# Designing a three-helix minibinder for a greasy, loop-edged site on FabZ

The target is FabZ, the 3-hydroxyacyl-[acyl-carrier-protein] dehydratase, an enzyme of bacterial fatty acid synthesis. The chosen site poses a mixed chemical problem. Much of it is nonpolar: leucines, isoleucines, a valine and several phenylalanines, spread over strands, a helix and loops. Threaded through that surface are tyrosines, a few charged side chains and stretches of exposed backbone that can hydrogen-bond. A binder must cover the greasy parts with well-fitted nonpolar side chains and still satisfy the polar groups among them.

No laboratory measurement stands behind what follows: the structures are computed models, and each effect was called from a structure prediction model's own score for the interface.

Target sequence: MINIPDFLSHSFPFLLVEKVISYKKNKYLYASKKIVNNDFFLNIHYPERPIFPGSIILEIIAQSSGLLEFVSNGKLKKNEIYYLYKVNTLNFRSPIIVNNILVIKVFVNRSRNNITKFKGYITVEQKIVCNFYISCVRKFIN

Starting binder sequence: DDNDAQMNLFLLYAARVIAFLMKGNEAKAKEEFEELKKSVKKTIKKHPKDGEKFIKEIVKEVKKIIKKVSPEVAKKAEKLLKELQALLQ

In silico complex, binder last:
């Protein structure tokens, strides 16, 4: 059972991912998030928009990928950062709107040194609404 | 589109910087801002026209966000926006 705040609070200012459905270390993680109007992060960006912005969806992806990284290779230490280095693909097939329940399915594609490439997709009602391919970095700070 | 993906990434970092400022975590906000600045600098070197476009969009979106934050956070965010704009000169 994954305690999401325990893994993510150091790296992310606000937690968007709500539940880990399943995972396998160094392979995959399935997470969920219900899109609601009163999400603090959404209220900062787009409080009156019915369509969820791509940058917020990308943050949900980054948190899901971060969870997979941290359950696989350990929690982020105080002198470490974890960040989204590159977005190779972010393709939206359908708009994401309030009340949608997102299932984020993240897979490790390749891991070398301190860089991990994740691929995956997001479903709403079992239909793919987004596919992604991203590169993330885990490194120490002086 | 590669430019759309890059724009979403820059906006994500800009939003994170402000969110860390709102939590009073200036150290994390600075760390995230330095990474944003490095990435924008790289874009300006490779594609100056794209870099200018990205900075303009970041400024536009951040100004919308800071209307809804405390005056203290808004002041800090404005200072960071000026640093980002200075990269064009």
């Amino acid at each position: 059972m994954i305690n999401i705040p325990d893994f993510l609070s150091h790296s992310f200012p606000f937690l968007l991912v709500e539940k880990v459905i399943s995972y396998k270390k160094n392979k995959y993680l399935y997470a969920s998030k219900k899109i609601v109007n009163n999400d603090f992060f959404l209220n900062i960006h787009y409080p009156e928009r019915p369509i969820f912005p791509g940058s917020i969806i990308l943050e949900i992806i980054a948190q899901s990928s971060g969870l997979l990284e941290f359950v696989s290779n350990g929690k982020l230490k105080k002198n470490e950062i974890y960040y989204l280095y590159k977005v190779n693909t972010l393709n939206f097939r359908s708009p994401i709107i309030v009340n949608n329940i997102l299932v984020i399915k993240v897979f490790v594609n390749r891991s070398r040194n301190n860089i991990t490439k994740f691929k995956g997709y997001i479903t709403v009602e079992q239909k793919i609404v987004c596919n992604f391919y991203i590169s993330c970095v885990r490194k120490f700070i002086n | 589109d590669d430019n759309d993906a890059q724009m979403n990434l820059f906006l994500l970092y800009a939003a994170r910087v402000i969110a860390f400022l709102m939590k009073g975590n200036e150290a994390k906000a600075k760390e995230e801002f330095e990474e944003l600045k490095k990435s924008v600098k790289k874009t300006i070197k490779k594609h100056p026209k794209d870099g200018e476009k990205f900075i303009k969009e970041i400024v536009k979106e951040v100004k919308k966000i800071i209307k809804k934050v405390s005056p203290e956070v808004a002041k800090k965010a404005e200072k960071l926006l000026k640093e980002l704009q200075a990269l064009l000169q």

The starting binder is an 89-residue bundle of three helices. In its model, helix 1 carried most of the interface. Binder L9 lay against target L84 and V87, binder N8 hydrogen-bonded to the backbone of target S55, and binder R16 formed a salt bridge with target E59. Helix 2 added contacts near target Y83 and I141, and helix 3 touched the loop around target I44.

## 1. E32→D/K68→E

This variant carried two replacements at the rim. Binder E32, on helix 2, came only marginally near target S11. Binder K68, on helix 3, rested against target P47.

Predicted affinity was essentially unchanged, so the starting design remained the best design so far. D32 had no lasting contact with the target, while E68 moved over to target I44. Nearby, binder R16 exchanged its contact with target F12 for a side-chain hydrogen bond to the backbone of S11. Both original side chains had made thin contacts, which probably left little to gain or lose.

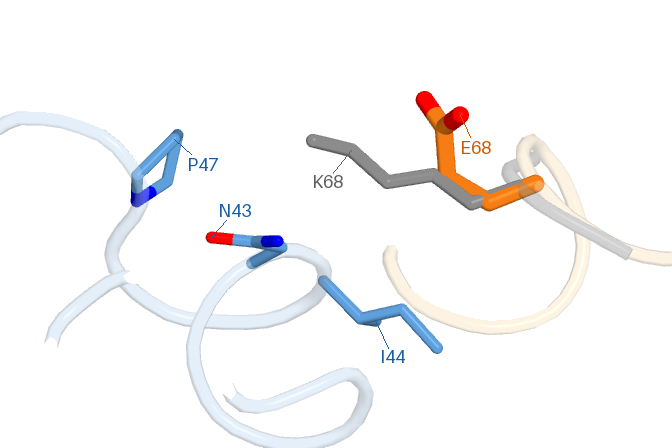
Close-up of K68→E near target N43, I44 and P47, with the old side chain gray, the new one orange and the target's residues blue. Here and below, any dashes link polar atoms that lie close in one sampled model; the text follows the consensus of the predictions, so the two can differ.

## 2. E31→V

Binder E31, on helix 2, lay against target I141, placing a charged carboxylate beside a purely nonpolar side chain. The replacement put a small, branched, nonpolar residue there.

Predicted affinity rose, and E31→V was carried forward in the new best design so far. V31 touched both target I81 and I141. Binder F20 and K28 also gained contacts with I81, and K28 reached I141, although F20 left F12 and K23 lost its hydrogen bond to the backbone of P13. The likely reason is polarity: valine suits a pair of isoleucines better than a charged glutamate does.

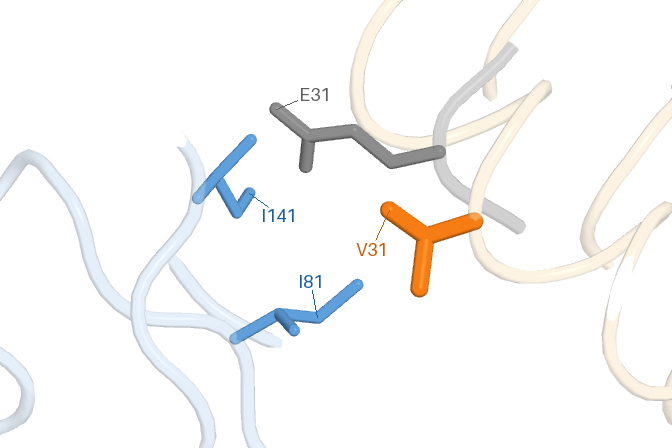
Close-up of E31→V beside target I81 and I141.

## 3. F20→W

Binder F20, on helix 1, now sat against target P13 and I81. Tryptophan is also aromatic, but it is larger and carries a polar N–H group.

Predicted affinity held steady, and F20 was kept. W20 contacted target S11, F12 and P13 but gave up I81. One aromatic side chain had replaced another, and the contacts gained and lost may simply have balanced.

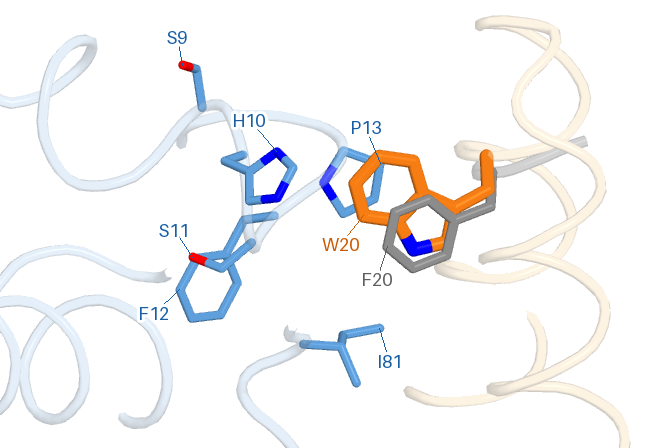
Close-up of F20→W among target S9, H10, S11, F12, P13 and I81.

## 4. K28→H/K64→R

Binder K28, on helix 2, made a side-chain hydrogen bond to the backbone of target H10 and lay along I81 and I141. Binder K64, on helix 3, was only marginally close to target I44. The first replacement exchanged a long, charged chain for a compact aromatic ring; the second kept the positive charge.

Predicted affinity rose, and both replacements entered the best design so far. H28 contacted target S11 and I81, while R64 found no lasting partner. Binder F20 shifted from I81 toward S11 and F12. Histidine's ring may suit this partly nonpolar spot better than lysine's charged chain, but the two replacements arrived together, so this variant cannot say how much each contributed.

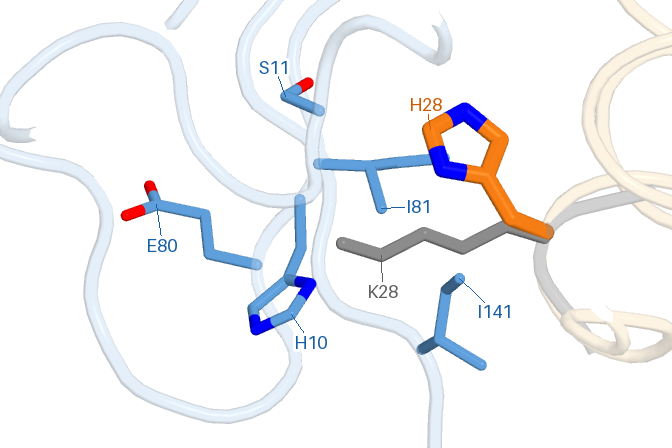
Close-up of K28→H near target H10, S11, E80, I81 and I141.

## 5. E32→I

Position 32 came up again, this time with a nonpolar residue. In the best design so far, binder E32 lay against target Y83.

Predicted affinity rose once more, and E32→I was carried forward. I32 kept the contact with Y83 and added one with I81. Binder H28, one helical turn away, gained a side-chain hydrogen bond to the backbone of target E80 and a contact with I141, though it left S11. As at position 31, removing a charge beside nonpolar surface is the likely benefit.

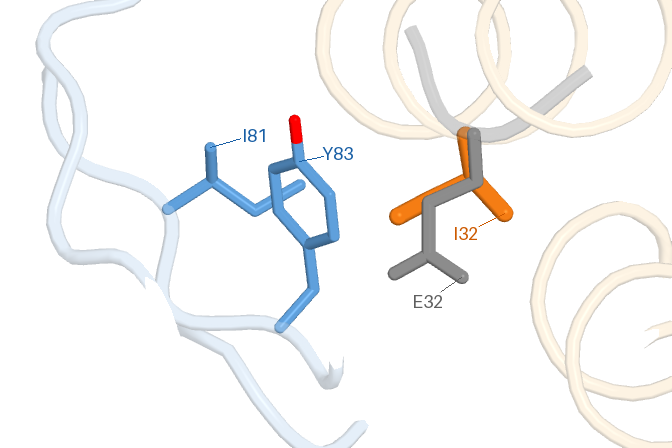
Close-up of E32→I beside target I81 and Y83.

## 6. F20→W

The same aromatic exchange was tried on the updated design, where binder F20 touched target S11 and P13.

Predicted affinity again stayed level, and the phenylalanine remained. W20 covered S11, F12 and P13, one more residue than before. The extra contact with F12 brought no visible advantage, which suggests that either aromatic ring can serve here.

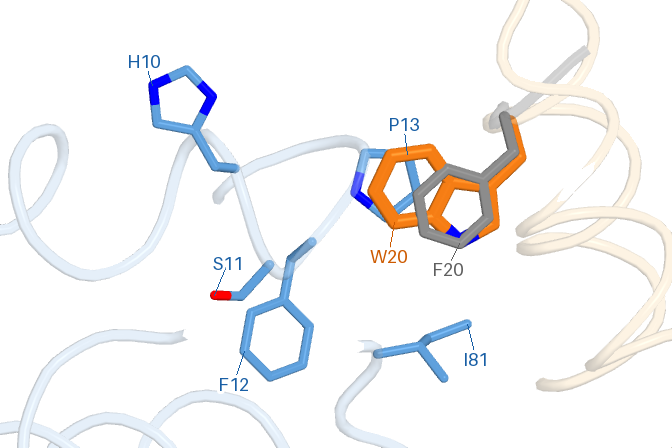
Close-up of F20→W among target H10, S11, F12, P13 and I81.

## 7. N8→D

Binder N8, near the start of helix 1, touched target G54, S55 and L90, and its side chain hydrogen-bonded to the backbone of S55. Aspartate has nearly the same size but brings a negative charge.

There was no meaningful shift in predicted affinity, so N8 stayed. D8 preserved the hydrogen bond and the contacts with G54 and S55, losing only L90. Similar size and retained polarity probably explain the tolerance.

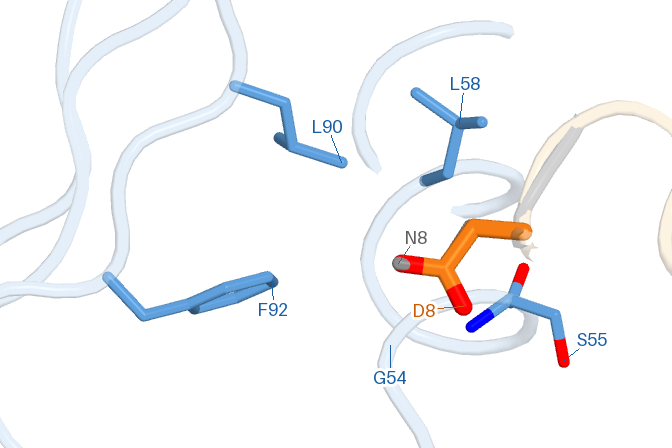
Close-up of N8→D near target G54, S55, L58, L90 and F92.

## 8. L12→I/A15→G

Both replacements fell on helix 1. Binder L12 lay against target L58 and E59, and binder A15 against F41. Isoleucine moves the branch point closer to the backbone; glycine removes the side chain altogether.

Predicted affinity fell sharply, and neither replacement was kept. I12 still met L58 and E59, but G15 had only marginal contact with F14 and F41. Neighbors suffered too: binder N8 lost L90, and L9 lost both L58 and V87. The pair may have disturbed how helix 1 sits on the target, but the variant does not show which replacement did the damage.

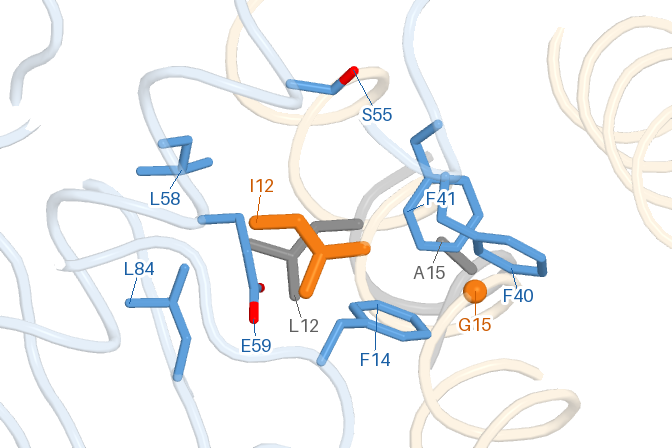
Close-up of L12→I/A15→G near target F14, F40, F41, S55, L58, E59 and L84.

## 9. A19→G/F20→W

Binder A19, on helix 1, fitted its methyl group against target P13, F14 and F41. Its neighbor F20 touched S11 and P13.

Predicted affinity barely moved, and both original residues were retained. G19 kept only slight contact with P13 and F14, while W20 reached S11, F12 and P13. Binder K23 gained a side-chain hydrogen bond to the backbone of S9, and L9 lost L58. The loss of one methyl group may have been too small to matter, or it may have been offset by these other changes.

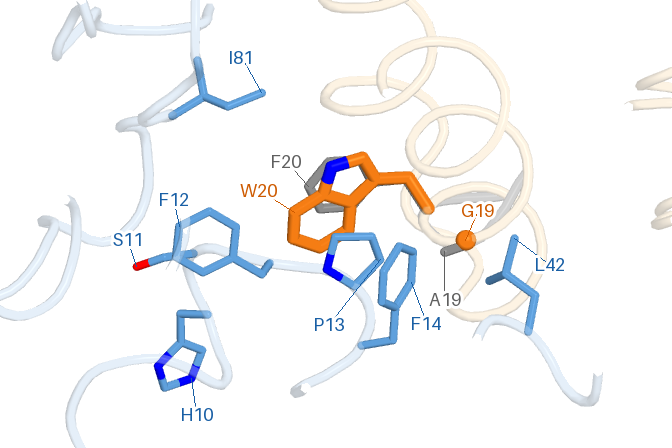
Close-up of A19→G/F20→W among target H10, S11, F12, P13, F14, L42 and I81.

## 10. I18→V

Binder I18 is on helix 1 but had no lasting contact with the target. The replacement made this nonpolar side chain slightly smaller.

Predicted affinity was unaltered, and I18 stayed. V18 did not touch the target either. A modest trim away from the interface would be expected to have little direct effect.

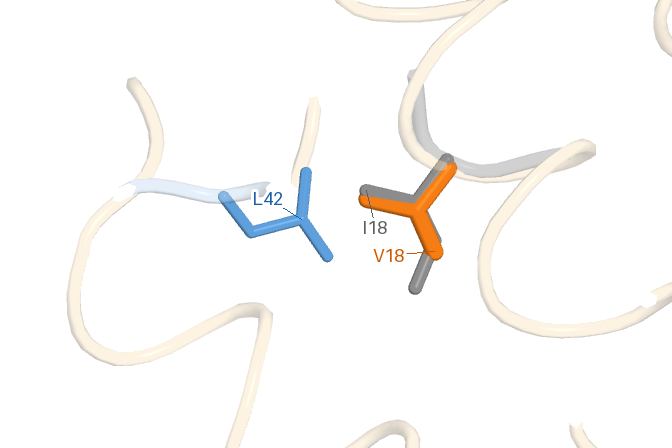
Close-up of I18→V, with target L42 drawn.

## 11. D1→S

Binder D1 sits in the loop at the very start of the chain, with no steady partner on the target. Serine removed its negative charge.

The prediction gave no real difference, and D1 was kept. S1 was equally free of target contacts, so the interface offered neither residue anything to work with.

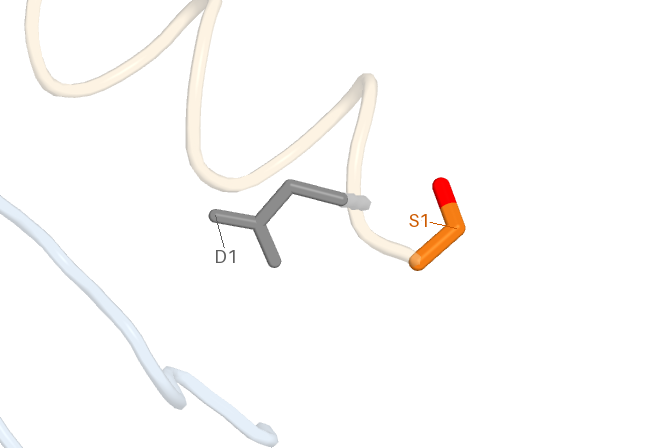
Close-up of D1→S, with the old binder laid onto the new pose and no target residue near enough to draw.

## 12. L9→W

Binder L9, on helix 1, was surrounded by target L58, L84 and V87. Tryptophan offered more nonpolar surface, but in a much bulkier shape.

Predicted affinity dropped by a large margin, and L9 was restored. W9 held on to L84 and V87 and even formed a side-chain hydrogen bond to the backbone of L84, but it lost L58. Farther off, H28 lost its hydrogen bond to E80's backbone and I32 lost I81. The indole was probably too large for leucine's place, pushing other parts of the binder out of register.

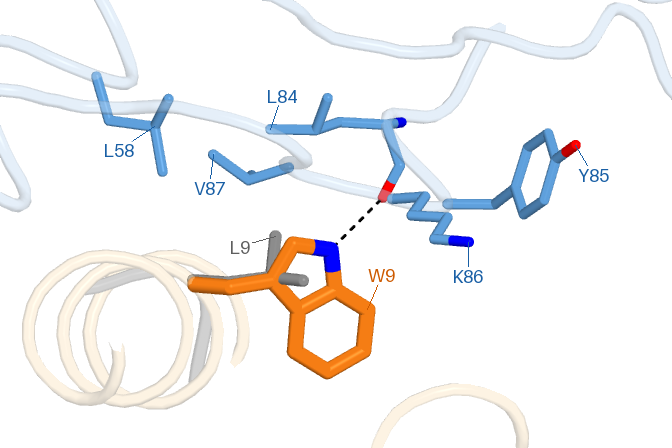
Close-up of L9→W near target L58, L84, Y85, K86 and V87.

## 13. N8→D/K68→H

Here the exchange at binder N8, which held target G54, S55 and L90, was joined by one on helix 3. Binder K68 had only slight contact with target L42 and N43.

Predicted affinity remained about where it was, and neither replacement was adopted. D8 again kept its hydrogen bond to the backbone of S55 and lost L90. H68 lay against L42 and I44, and binder R64 formed a salt bridge with target D39. The contacts do not explain why these additions failed to register.

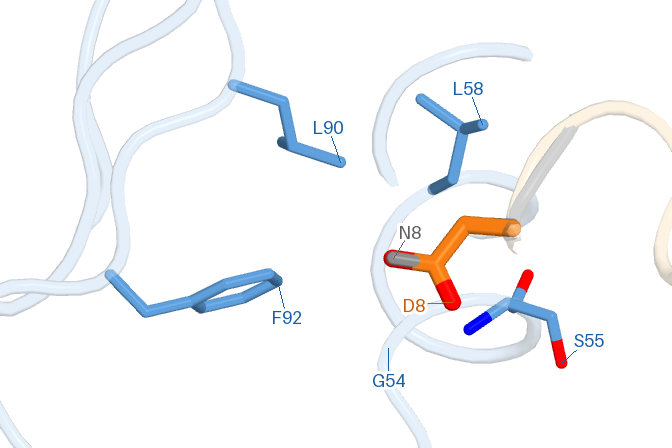
Close-up of N8→D near target G54, S55, L58, L90 and F92.

## 14. I32→M

Binder I32 touched target I81 and Y83. Methionine is also nonpolar, but longer and more flexible.

The two versions were predicted to bind about equally well, and I32 stayed. M32 met the same two target residues. Shared nonpolar character is the simplest explanation.

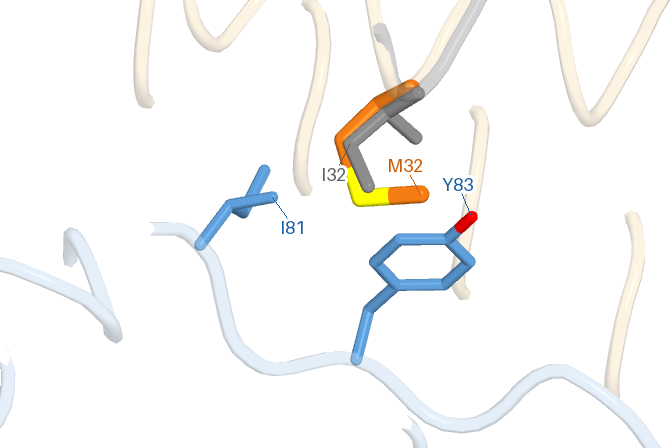
Close-up of I32→M beside target I81 and Y83.

## 15. A19→G

This variant tested the loss of binder A19's methyl group by itself, removing it from target P13, F14 and F41.

Predicted affinity was maintained, and A19 was kept. G19 had only faint contact with P13 and F14, while binder A15 picked up F14 and M22 picked up F40. Those neighboring contacts may have made up for the small loss.

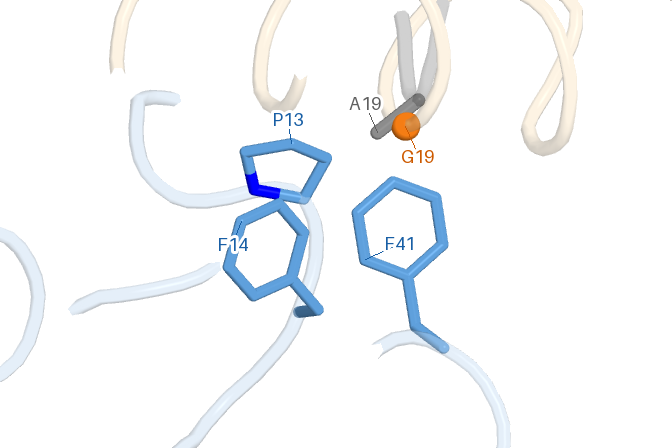
Close-up of A19→G near target P13, F14 and F41.

## 16. A27→K/K68→H

Binder A27, at the start of helix 2, was marginally close to target I141. Binder K68 again had slight contact with L42 and N43.

Predicted affinity showed no clear change, and both original residues remained. K27 lay along I141 and H68 against I44. Lysine's charge gains little from a nonpolar isoleucine, which may be why the added contact did not help.

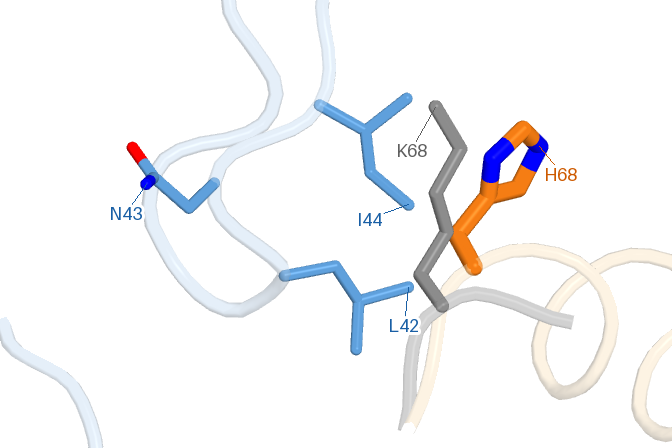
Close-up of K68→H near target L42, N43 and I44.

## 17. N8→D/A19→G

Two helix 1 replacements were combined: one at binder N8, beside target G54, S55 and L90, and one at A19, beside P13, F14 and F41.

Predicted affinity was flat, and neither was carried forward. D8 kept its hydrogen bond to S55's backbone but not its contact with L90. G19 was left with weak contact to its three former partners, and A15 gained F14. Both changes were small in size, which may be why they were tolerated together.

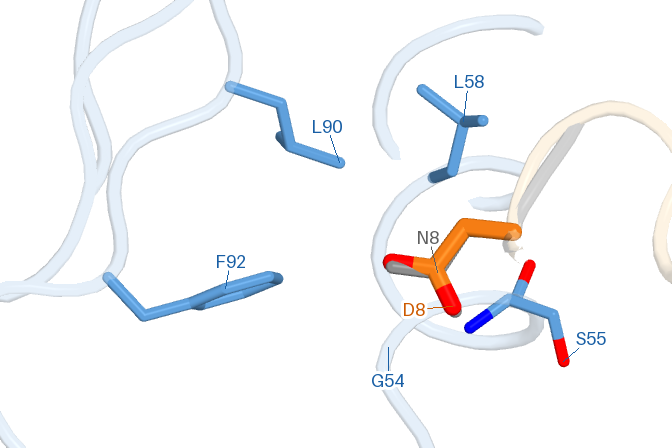
Close-up of N8→D near target G54, S55, L58, L90 and F92.

## The best design overall

The best design was the one reached with E32→I. It carries K28→H, E31→V, E32→I and K64→R, and its predicted affinity is far above that of the starting binder.

Final binder sequence: DDNDAQMNLFLLYAARVIAFLMKGNEAHAKVIFEELKKSVKKTIKKHPKDGEKFIKEIVKEVKRIIKKVSPEVAKKAEKLLKELQALLQ

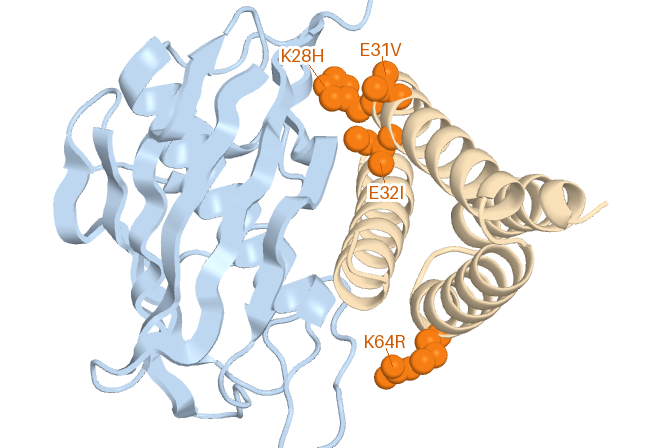
The whole final complex, with the target pale blue, the binder pale orange and the side chains that differ from the start shown as orange spheres.

## What this target wants from a binder

The predictions favor a helix 1 that fits closely and a helix 2 that is nonpolar where it meets the strands. On helix 1, position 9 should stay leucine, sized for target L58, L84 and V87; tryptophan was predicted to be much worse. Leucine at 12 and alanine at 15 are best left together, since changing both was costly, though the culprit is unknown. Position 8 needs a small polar residue that can hydrogen-bond to the backbone of S55, and asparagine and aspartate served equally. Position 20 accepts either phenylalanine or tryptophan, and position 19 either alanine or glycine.

On helix 2, position 31 favors valine over glutamate against I81 and I141. Position 32 favors isoleucine or methionine over glutamate against I81 and Y83. Histidine at 28 looks useful for its contacts with I81, I141 and the backbone of E80, but it came in with K64→R, so its share remains uncertain.

Binder R16, paired with target E59, and Y13, hydrogen-bonded to the backbone of L84, also belong to the final interface. Neither was varied, so their importance is unproven. Positions 1 and 18 had little influence, and changes at 27 and 68, tried only in combination, brought no gain.

What to avoid, then, is charge facing the isoleucines, excess bulk at position 9, and the paired change at 12 and 15. These are lessons about predictions; whether any of these designs truly binds FabZ is unknown.